# A nanobody against Glutaredoxin-C1: design review

The starting design was a 120-residue nanobody (VHH) modelled against a largely helical face of Glutaredoxin-C1 from flowering plants (Mesangiospermae).

Starting nanobody: EVQLVESGGGVVQPGGSLRLSCAASGFTIRSSSMSWVRQAPGKGPEWVSSIFGESGLILYADSVKGRFTISRDNSKNTLYLQMNSLRPEDTALYYCAKEDYSSDDGFEYSSQGTLVTVSS

Target: MSNSNSPSSSSLSMDIDESTETRINRLISEHPVIIFTRSSSCCMCHVMRNLLFTIGVHPTVIQLDDNEIPAVPTTSDHSLTPAAFIGGICIGGLESLVALHVTGHLVPKLVQVGALWN

This is the structural model for those sequences.
Amino acid sequence: MSNSNSPSSSSLSMDIDESTETRINRLISEHPVIIFTRSSSCCMCHVMRNLLFTIGVHPTVIQLDDNEIPAVPTTSDHSLTPAAFIGGICIGGLESLVALHVTGHLVPKLVQVGALWN
Amino acid sequence: EVQLVESGGGVVQPGGSLRLSCAASGFTIRSSSMSWVRQAPGKGPEWVSSIFGESGLILYADSVKGRFTISRDNSKNTLYLQMNSLRPEDTALYYCAKEDYSSDDGFEYSSQGTLVTVSS
């Protein structure tokens, strides 16, 4: 049997698991606008999507398990779901997203990351 | 302590109107994002409308746009939902809600809700 598969030490199958933190950071870098949530059907997530849809942006929405939530790199001392990221930067939740919009800063950020066309 | 108490539900015929009220205490409605959410028998919660903070930006779900109007009276710390042209599919328990990141779906709901029944 040693004749078939002598992977360095590896008999066996070696599973290569991407850590939760690595996966989340990769998702943040791959998607210009992404929302992490405990439930993709939650009302707050729907409101956040509706605001962005009104602007013309369709965010990527990722549902996370409770054990994955701590890996989300938020800037807050509090658990933050749903949480939006634009261009790799944590924006926060619904109130933060609305604040950027009403102060005129949201659309420029979306253009900068390529989520909206000039 | 945050409290939300809603009222104004009832039984109406299709095409009728109702006005829901939600009295808030323990926080200032003007500085918060406030929402109406409904739950029909056997279904999950459905977002209806929101009014945001001091800006007063308003959003509606497509299913109610043009028929429902959200408003507030900051002097009474009270949120309203004027519902016109009611349809049987509007039958639901209606809750008012405040943004709350500590909850699973991001809202803190009123405890009881107010029942709206639209039937002939």

Residues are numbered sequentially along each chain, not by an antibody scheme. All structures and binding changes were computed rather than measured, and each outcome reflects how a structure prediction model rated that mutant's interface.

The nanobody's Val37, Trp47, Glu99 and Phe107 gathered around the target helix carrying Cys43, Met44, His46, Val47 and Asn50, and its Leu59 met target Leu51 further along. Binder Phe52 bridged from target Val47 to Leu94 and Val98 on a second helix, where binder Ser55 touched Val102. Binder Tyr101 rested on Leu80 in a target loop.

## 1. Ser50 to Tyr

Binder Ser50, which only grazed target Val47, was replaced by tyrosine. Predicted binding improved, and the mutant became the working design.

The new ring lay against target Val47, Leu94 and Val98. Binder Phe52 gave up Val47 and Leu94 and instead met target Glu95, Ala99 and Val102. Tyrosine probably filled a hydrophobic gap between the helices that serine had left open, letting Phe52 cover more of the second helix.

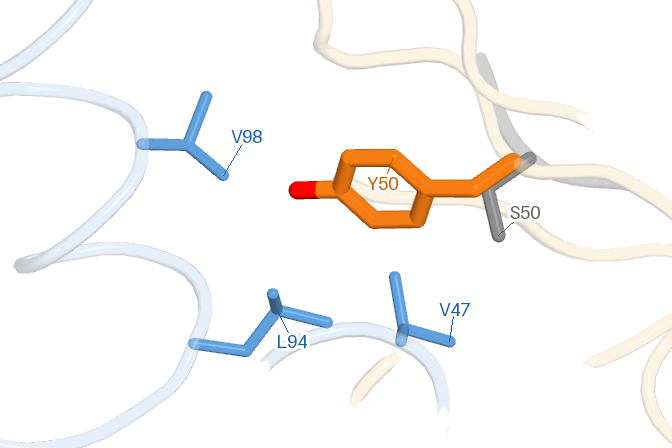
Ser50 to Tyr beside target Val47, Leu94 and Val98, with the old side chain gray, the new one orange and target residues blue. These views use one predicted model apiece and draw its polar contacts as dashes; the text goes by what most predictions agree on, which may be fewer bonds.

## 2. Ser35 to Glu

Glutamate was substituted for binder Ser35, which had no consistent contact with the target. The modelled interface deteriorated severely, and the nanobody could no longer be placed reliably. No contacts were available to explain this, although a longer, charged side chain may have been hard to bury near target Cys43 and Val47.

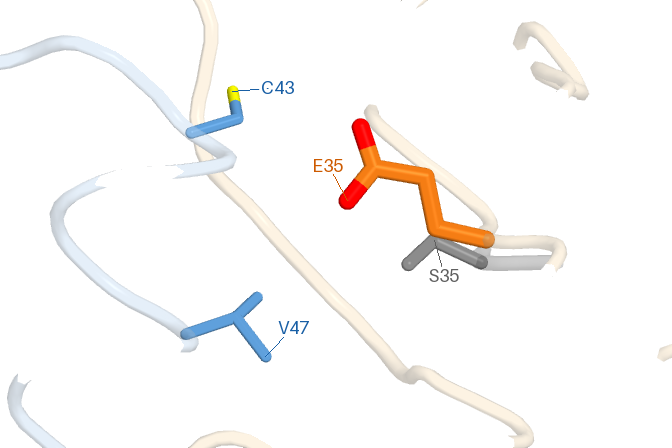
Ser35 to Glu, shown with target Cys43 and Val47.

## 3. Tyr101 to Val

In the working design, binder Tyr101 touched target Met44 and Gly93. Changing it to valine left predicted binding essentially unchanged, and tyrosine was retained.

Valine made no lasting target contact, while binder Glu99 gained one with target Leu94. Either the ring contributed little at this stage or the new contact offset its loss.

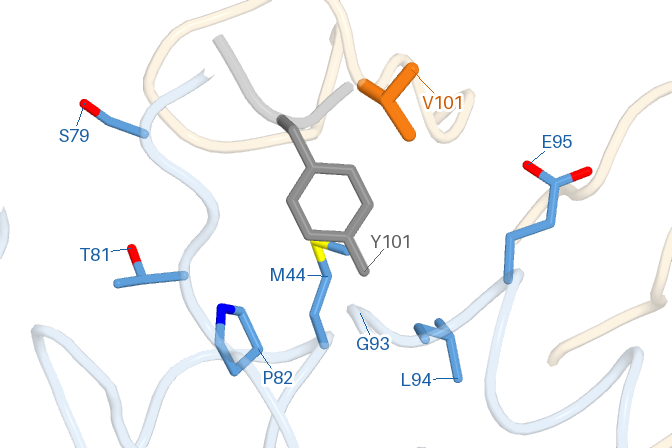
Tyr101 to Val among target residues including Met44, Gly93, Leu94 and Glu95.

## 4. Tyr50 to Leu

Leucine replaced binder Tyr50, whose ring spanned target Val47, Leu94 and Val98. Predicted binding was reduced, so the substitution was dropped.

Leucine reached only Val47, and binder Phe52 lost target Ala99 and Val102. A new backbone hydrogen bond between binder Asp105 and target Met44 did not compensate. Hydrophobic character apparently was not enough without the reach to span both helices.

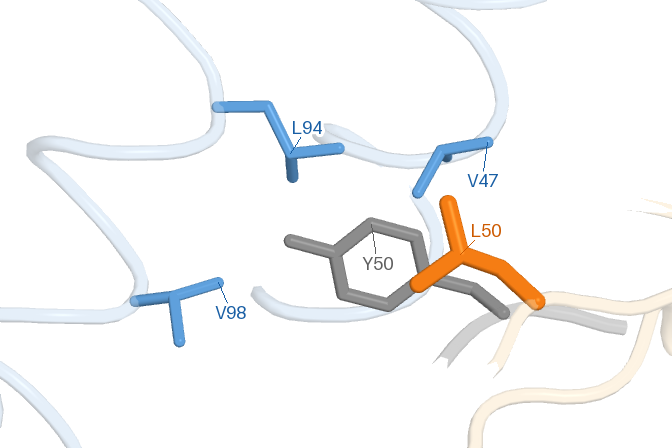
Tyr50 to Leu next to target Val47, Leu94 and Val98.

## 5. Leu59 to Tyr

Binder Leu59, resting on target Leu51, was enlarged to tyrosine. The result was a large reduction in predicted binding.

Tyrosine kept Leu51 and added target Val98, but the nanobody shifted. Despite new contacts elsewhere, binder Trp47 lost target His46 and Asn50, and binder Tyr50 lost target Val47. The bulkier ring seems to have been accommodated at the expense of the central packing.

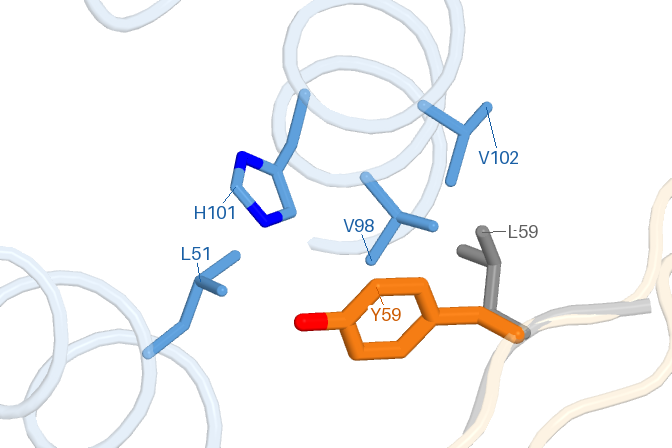
Leu59 to Tyr with target Leu51, Val98, His101 and Val102, the old binder superimposed on the new pose.

## 6. Phe107 to Ile

This mutant put isoleucine in place of binder Phe107, which covered target Cys43 and Met44. Predicted binding fell sharply, and no dependable binding arrangement emerged. Aromatic rings often pack well against sulfur-containing side chains, and a shorter, branched residue may have been unable to supply that broad surface.

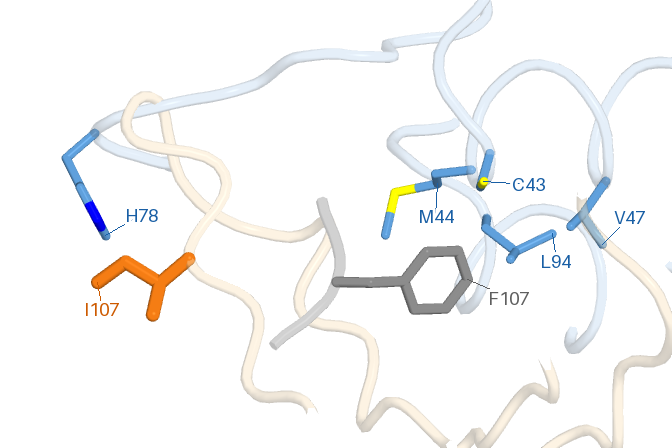
Phe107 to Ile, overlaid on the earlier design's pose, with target Cys43, Met44, Val47, His78 and Leu94.

## 7. Tyr50 to Trp

Binder Tyr50, seated among target Val47, Leu94 and Val98, was exchanged for tryptophan. The modelled interface deteriorated greatly, leaving the nanobody's position uncertain. The fused ring system was plausibly too wide for the space between the helices, though there was no trustworthy structure to confirm a clash.

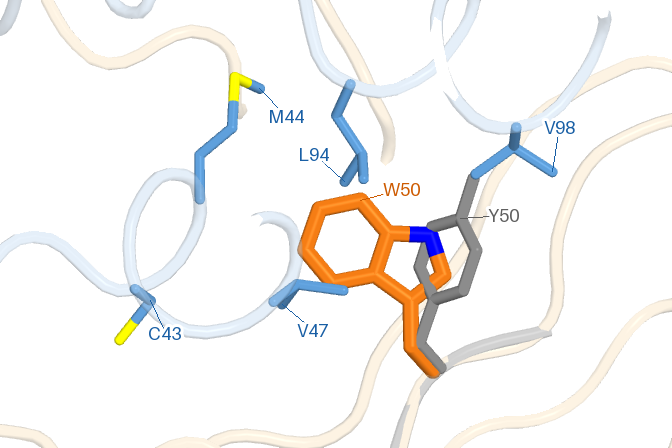
Tyr50 to Trp, overlaid on the earlier design's pose, with target Cys43, Met44, Val47, Leu94 and Val98.

## 8. Leu57 to Tyr

Binder Leu57 touched target Val102 in the working design. With tyrosine in its place the modelled interface improved, and the substitution was carried forward alongside Tyr50.

Tyr57 kept Val102, added packing against target Leu51 and His101, and formed a hydrogen bond to His101. The likely benefit was another bridge between the helices, made where there was room for a ring.

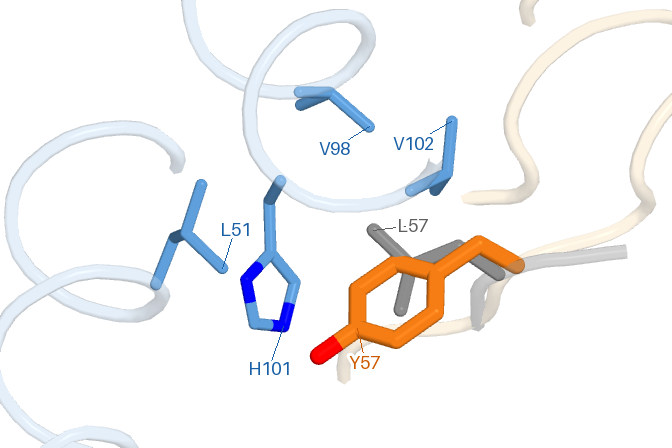
Leu57 to Tyr beside target Leu51, Val98, His101 and Val102.

## 9. Ser31 to Thr

Threonine replaced binder Ser31, which did not consistently touch the target. There was no appreciable change in predicted binding, and serine stayed. Threonine also lay clear of the target, so its extra methyl group presumably had nothing to act on.

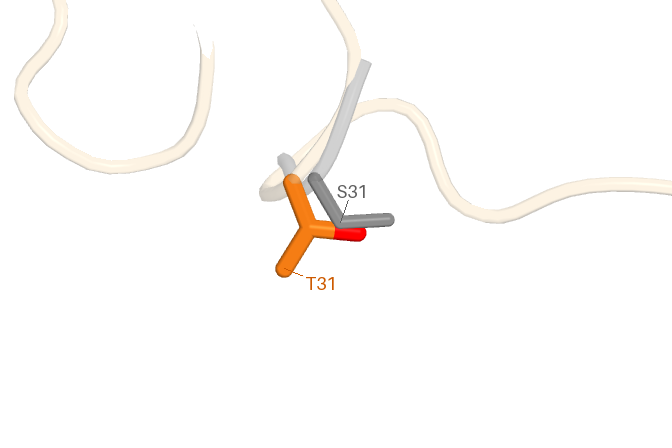
Ser31 to Thr, with no target residue near enough to draw.

## 10. Glu108 to Asp

Binder Glu108, also without a regular target contact, was shortened to aspartate. Predicted binding was improved, and Asp108 joined the working design.

Aspartate did not engage the target either, but its neighbours gained contacts. Binder Asp105 met target Cys42 and formed a backbone-to-backbone hydrogen bond with target Met44, while binder Phe107 reached target Val47. The effect was probably indirect, with the shorter side chain letting this binder loop settle more closely against the start of the helix.

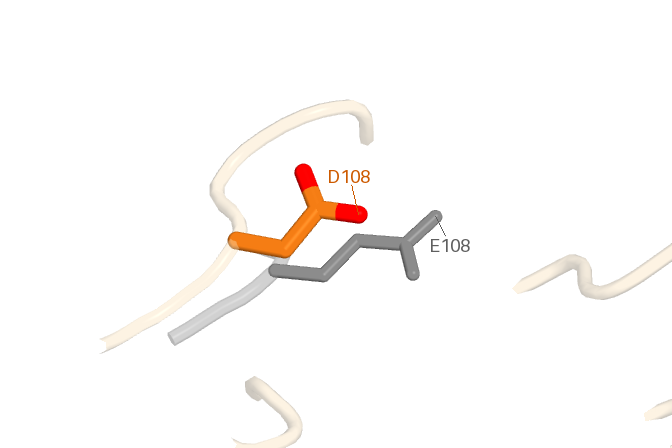
Glu108 to Asp, with no target residue within drawing range.

## 11. Tyr57 to Phe

Binder Tyr57 lay against target Leu51, His101 and Val102 and was hydrogen-bonded to His101. Removing its hydroxyl by substituting phenylalanine left the modelled interface about as good as before, and the working design kept tyrosine.

Phenylalanine lost the hydrogen bond but preserved the packing and added target Val98, while binder Val37 lost target Cys43. This suggested that the ring supplied most of the benefit at position 57.

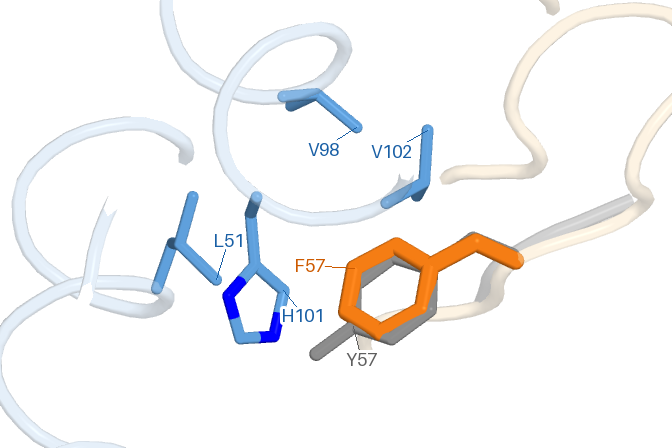
Tyr57 to Phe, shown with target Leu51, Val98, His101 and Val102.

## 12. Leu59 to Gln

Glutamine was substituted for binder Leu59, the partner of target Leu51. Predicted binding was greatly reduced.

Gln59 formed a hydrogen bond to target Asn50 but no longer rested on Leu51. A polar interaction that must compete with water was probably a poor exchange for burying the leucines against each other.

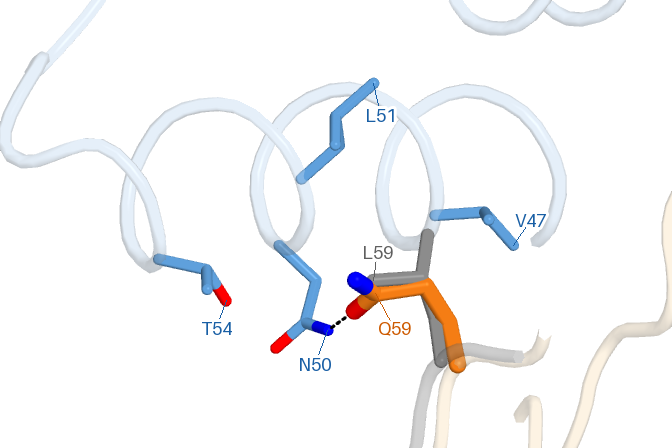
Leu59 to Gln alongside target Val47, Asn50, Leu51 and Thr54.

## 13. Phe52 to Leu

Binder Phe52 lay along target Glu95, Val98, Ala99 and Val102. When it became leucine, the modelled interface deteriorated substantially.

Leucine touched the same residues, so the local contacts did not explain the result. The losses were elsewhere: binder Val37, Asp105 and Phe107 parted from target Cys43, Cys42 and Val47, respectively. The flat ring may have helped seat the nanobody as a whole.

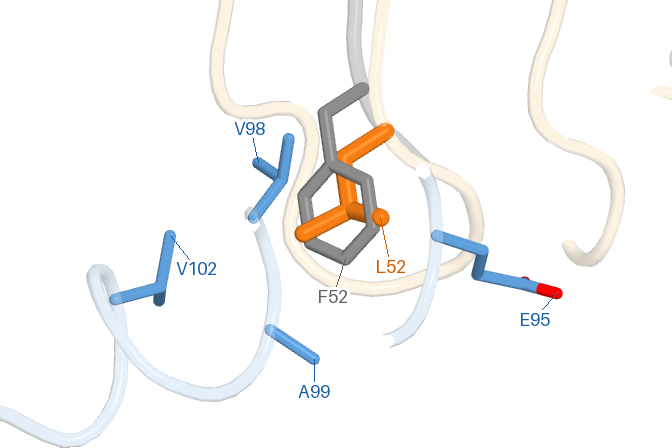
Phe52 to Leu beside target Glu95, Val98, Ala99 and Val102.

## 14. Tyr50 to Thr

Threonine took the place of binder Tyr50, still in contact with target Val47, Leu94 and Val98. A steep drop in predicted binding followed.

Like the original serine, threonine only brushed Val47. Binder Phe52 returned to target Leu94 and left Glu95, Ala99 and Val102. This near reversal of the first mutant supported the idea that a ring at position 50 both filled the gap and positioned Phe52.

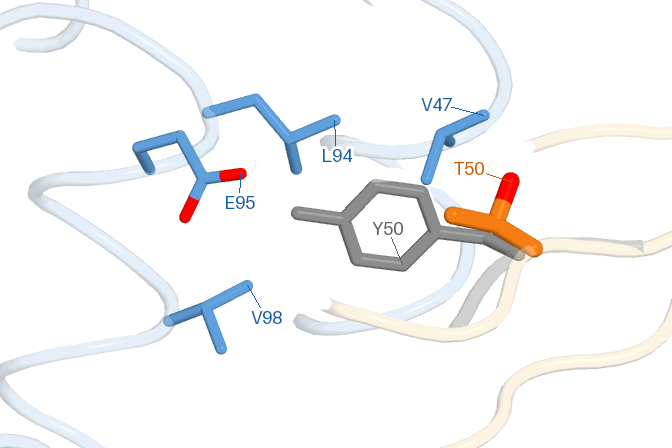
Tyr50 to Thr with target Val47, Leu94, Glu95 and Val98.

## 15. Glu99 to Asn

Binder Glu99 touched target Met44 and sat near the like-charged target Glu95. Replacing it with neutral asparagine reduced predicted binding, and glutamate was kept.

Asn99 still met Met44 and removed the charge pairing. However, binder Tyr101 lost target Gly93, binder Asp105 lost a hydrogen bond to the backbone of target Cys43, and binder Phe107 lost target Val47. Glutamate may have supported the loop's shape enough to outweigh any repulsion.

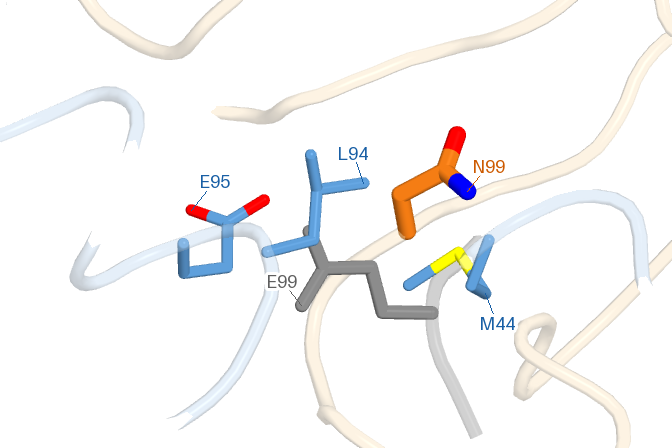
Glu99 to Asn near target Met44, Leu94 and Glu95.

## 16. Tyr50 to Phe

Binder Tyr50 was changed to phenylalanine, removing the hydroxyl from the ring that met target Val47, Leu94 and Val98. The modelled interface deteriorated, and tyrosine remained.

Phenylalanine kept the same partners, and binder Asp104 came near the like-charged target Asp66. That repulsion, or a role for the hydroxyl in orienting the ring, might have been responsible, but the contacts gave no clear answer.

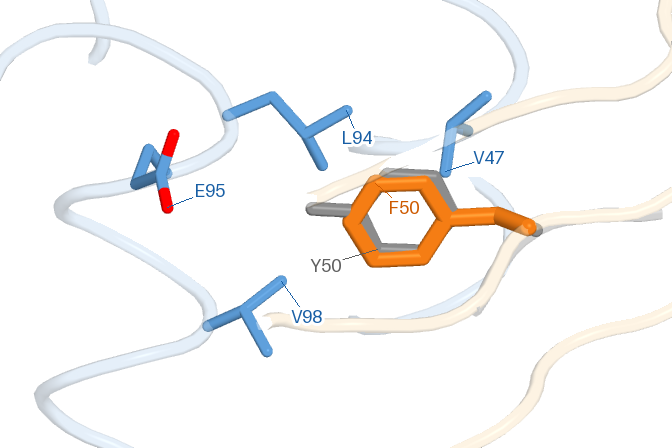
Tyr50 to Phe among target Val47, Leu94, Glu95 and Val98.

## 17. Tyr50 to His

Histidine was substituted for binder Tyr50, facing target Val47, Leu94 and Val98. Predicted binding was heavily reduced, and the model found no convincing placement for the nanobody. A smaller, more polar ring was probably ill suited to this hydrophobic patch, where its nitrogens might lack hydrogen-bond partners.

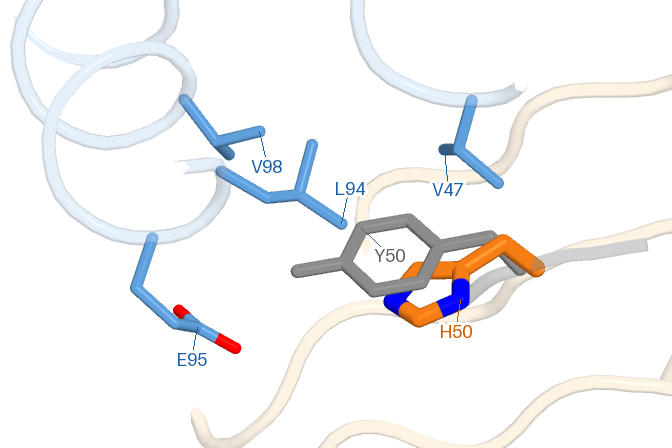
Tyr50 to His, shown with target Val47, Leu94, Glu95 and Val98.

## 18. Leu59 to Asn

Binder Leu59, lying against target Leu51, became the similarly sized asparagine. The modelled interface deteriorated sharply.

Asn59 only skimmed target Asn50, Leu51 and Thr54. Binder Phe52 lost target Val102, binder Phe107 lost target Val47, and binder Tyr101 lost its hydrogen bond to the backbone of target Glu95. Together with the glutamine and tyrosine mutants, this implied that position 59 needed both nonpolar character and moderate size.

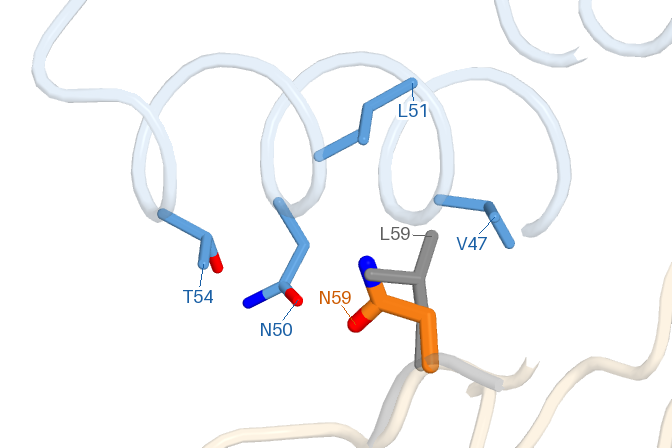
Leu59 to Asn next to target Val47, Asn50, Leu51 and Thr54.

## The best design

The best design was mutant 10, which combined Ser50 to Tyr, Leu57 to Tyr and Glu108 to Asp. Its predicted binding was greatly improved over the start, and its interface was modelled with confidence.

Final nanobody: EVQLVESGGGVVQPGGSLRLSCAASGFTIRSSSMSWVRQAPGKGPEWVSYIFGESGYILYADSVKGRFTISRDNSKNTLYLQMNSLRPEDTALYYCAKEDYSSDDGFDYSSQGTLVTVSS

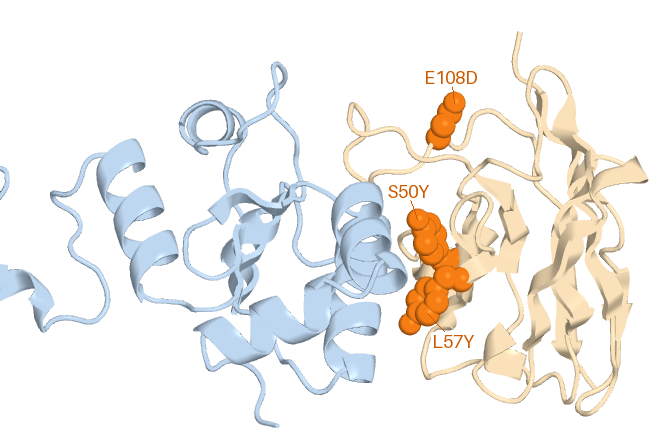
The whole final complex, with the target pale blue, the binder pale orange and the substituted Tyr50, Tyr57 and Asp108 as orange spheres.

## What this target wants from a binder

The predictions favored closely fitted aromatic side chains across the hydrophobic surface of the two target helices. Binder position 50 did best with tyrosine against target Val47, Leu94 and Val98. Phenylalanine and leucine fell short there, and threonine, histidine and tryptophan fell far short. Position 52 favored phenylalanine over leucine along the second helix, while position 57 accepted either tyrosine or phenylalanine against target Leu51, His101 and Val102. Position 59 favored leucine against target Leu51.

Around target Cys42, Cys43 and Met44, the favored arrangement had the binder's Phe107 ring, backbone hydrogen bonds from Asp105, and Glu99 and Asp108 apparently supporting the loop. Binder Trp47 and Val37 also packed against this helix, but like Asp105 they were never varied. Binder Tyr101 tolerated valine in an earlier working design, although in the final one it formed hydrogen bonds to the backbone of target Leu94 and Glu95.

The predictions argued against glutamate at binder position 35, polar or bulky residues at 59, and aliphatic replacements for the rings at 50, 52 and 107. Neither adding a hydrogen bond nor removing a like-charge pairing helped predicted binding when packing was lost along with it.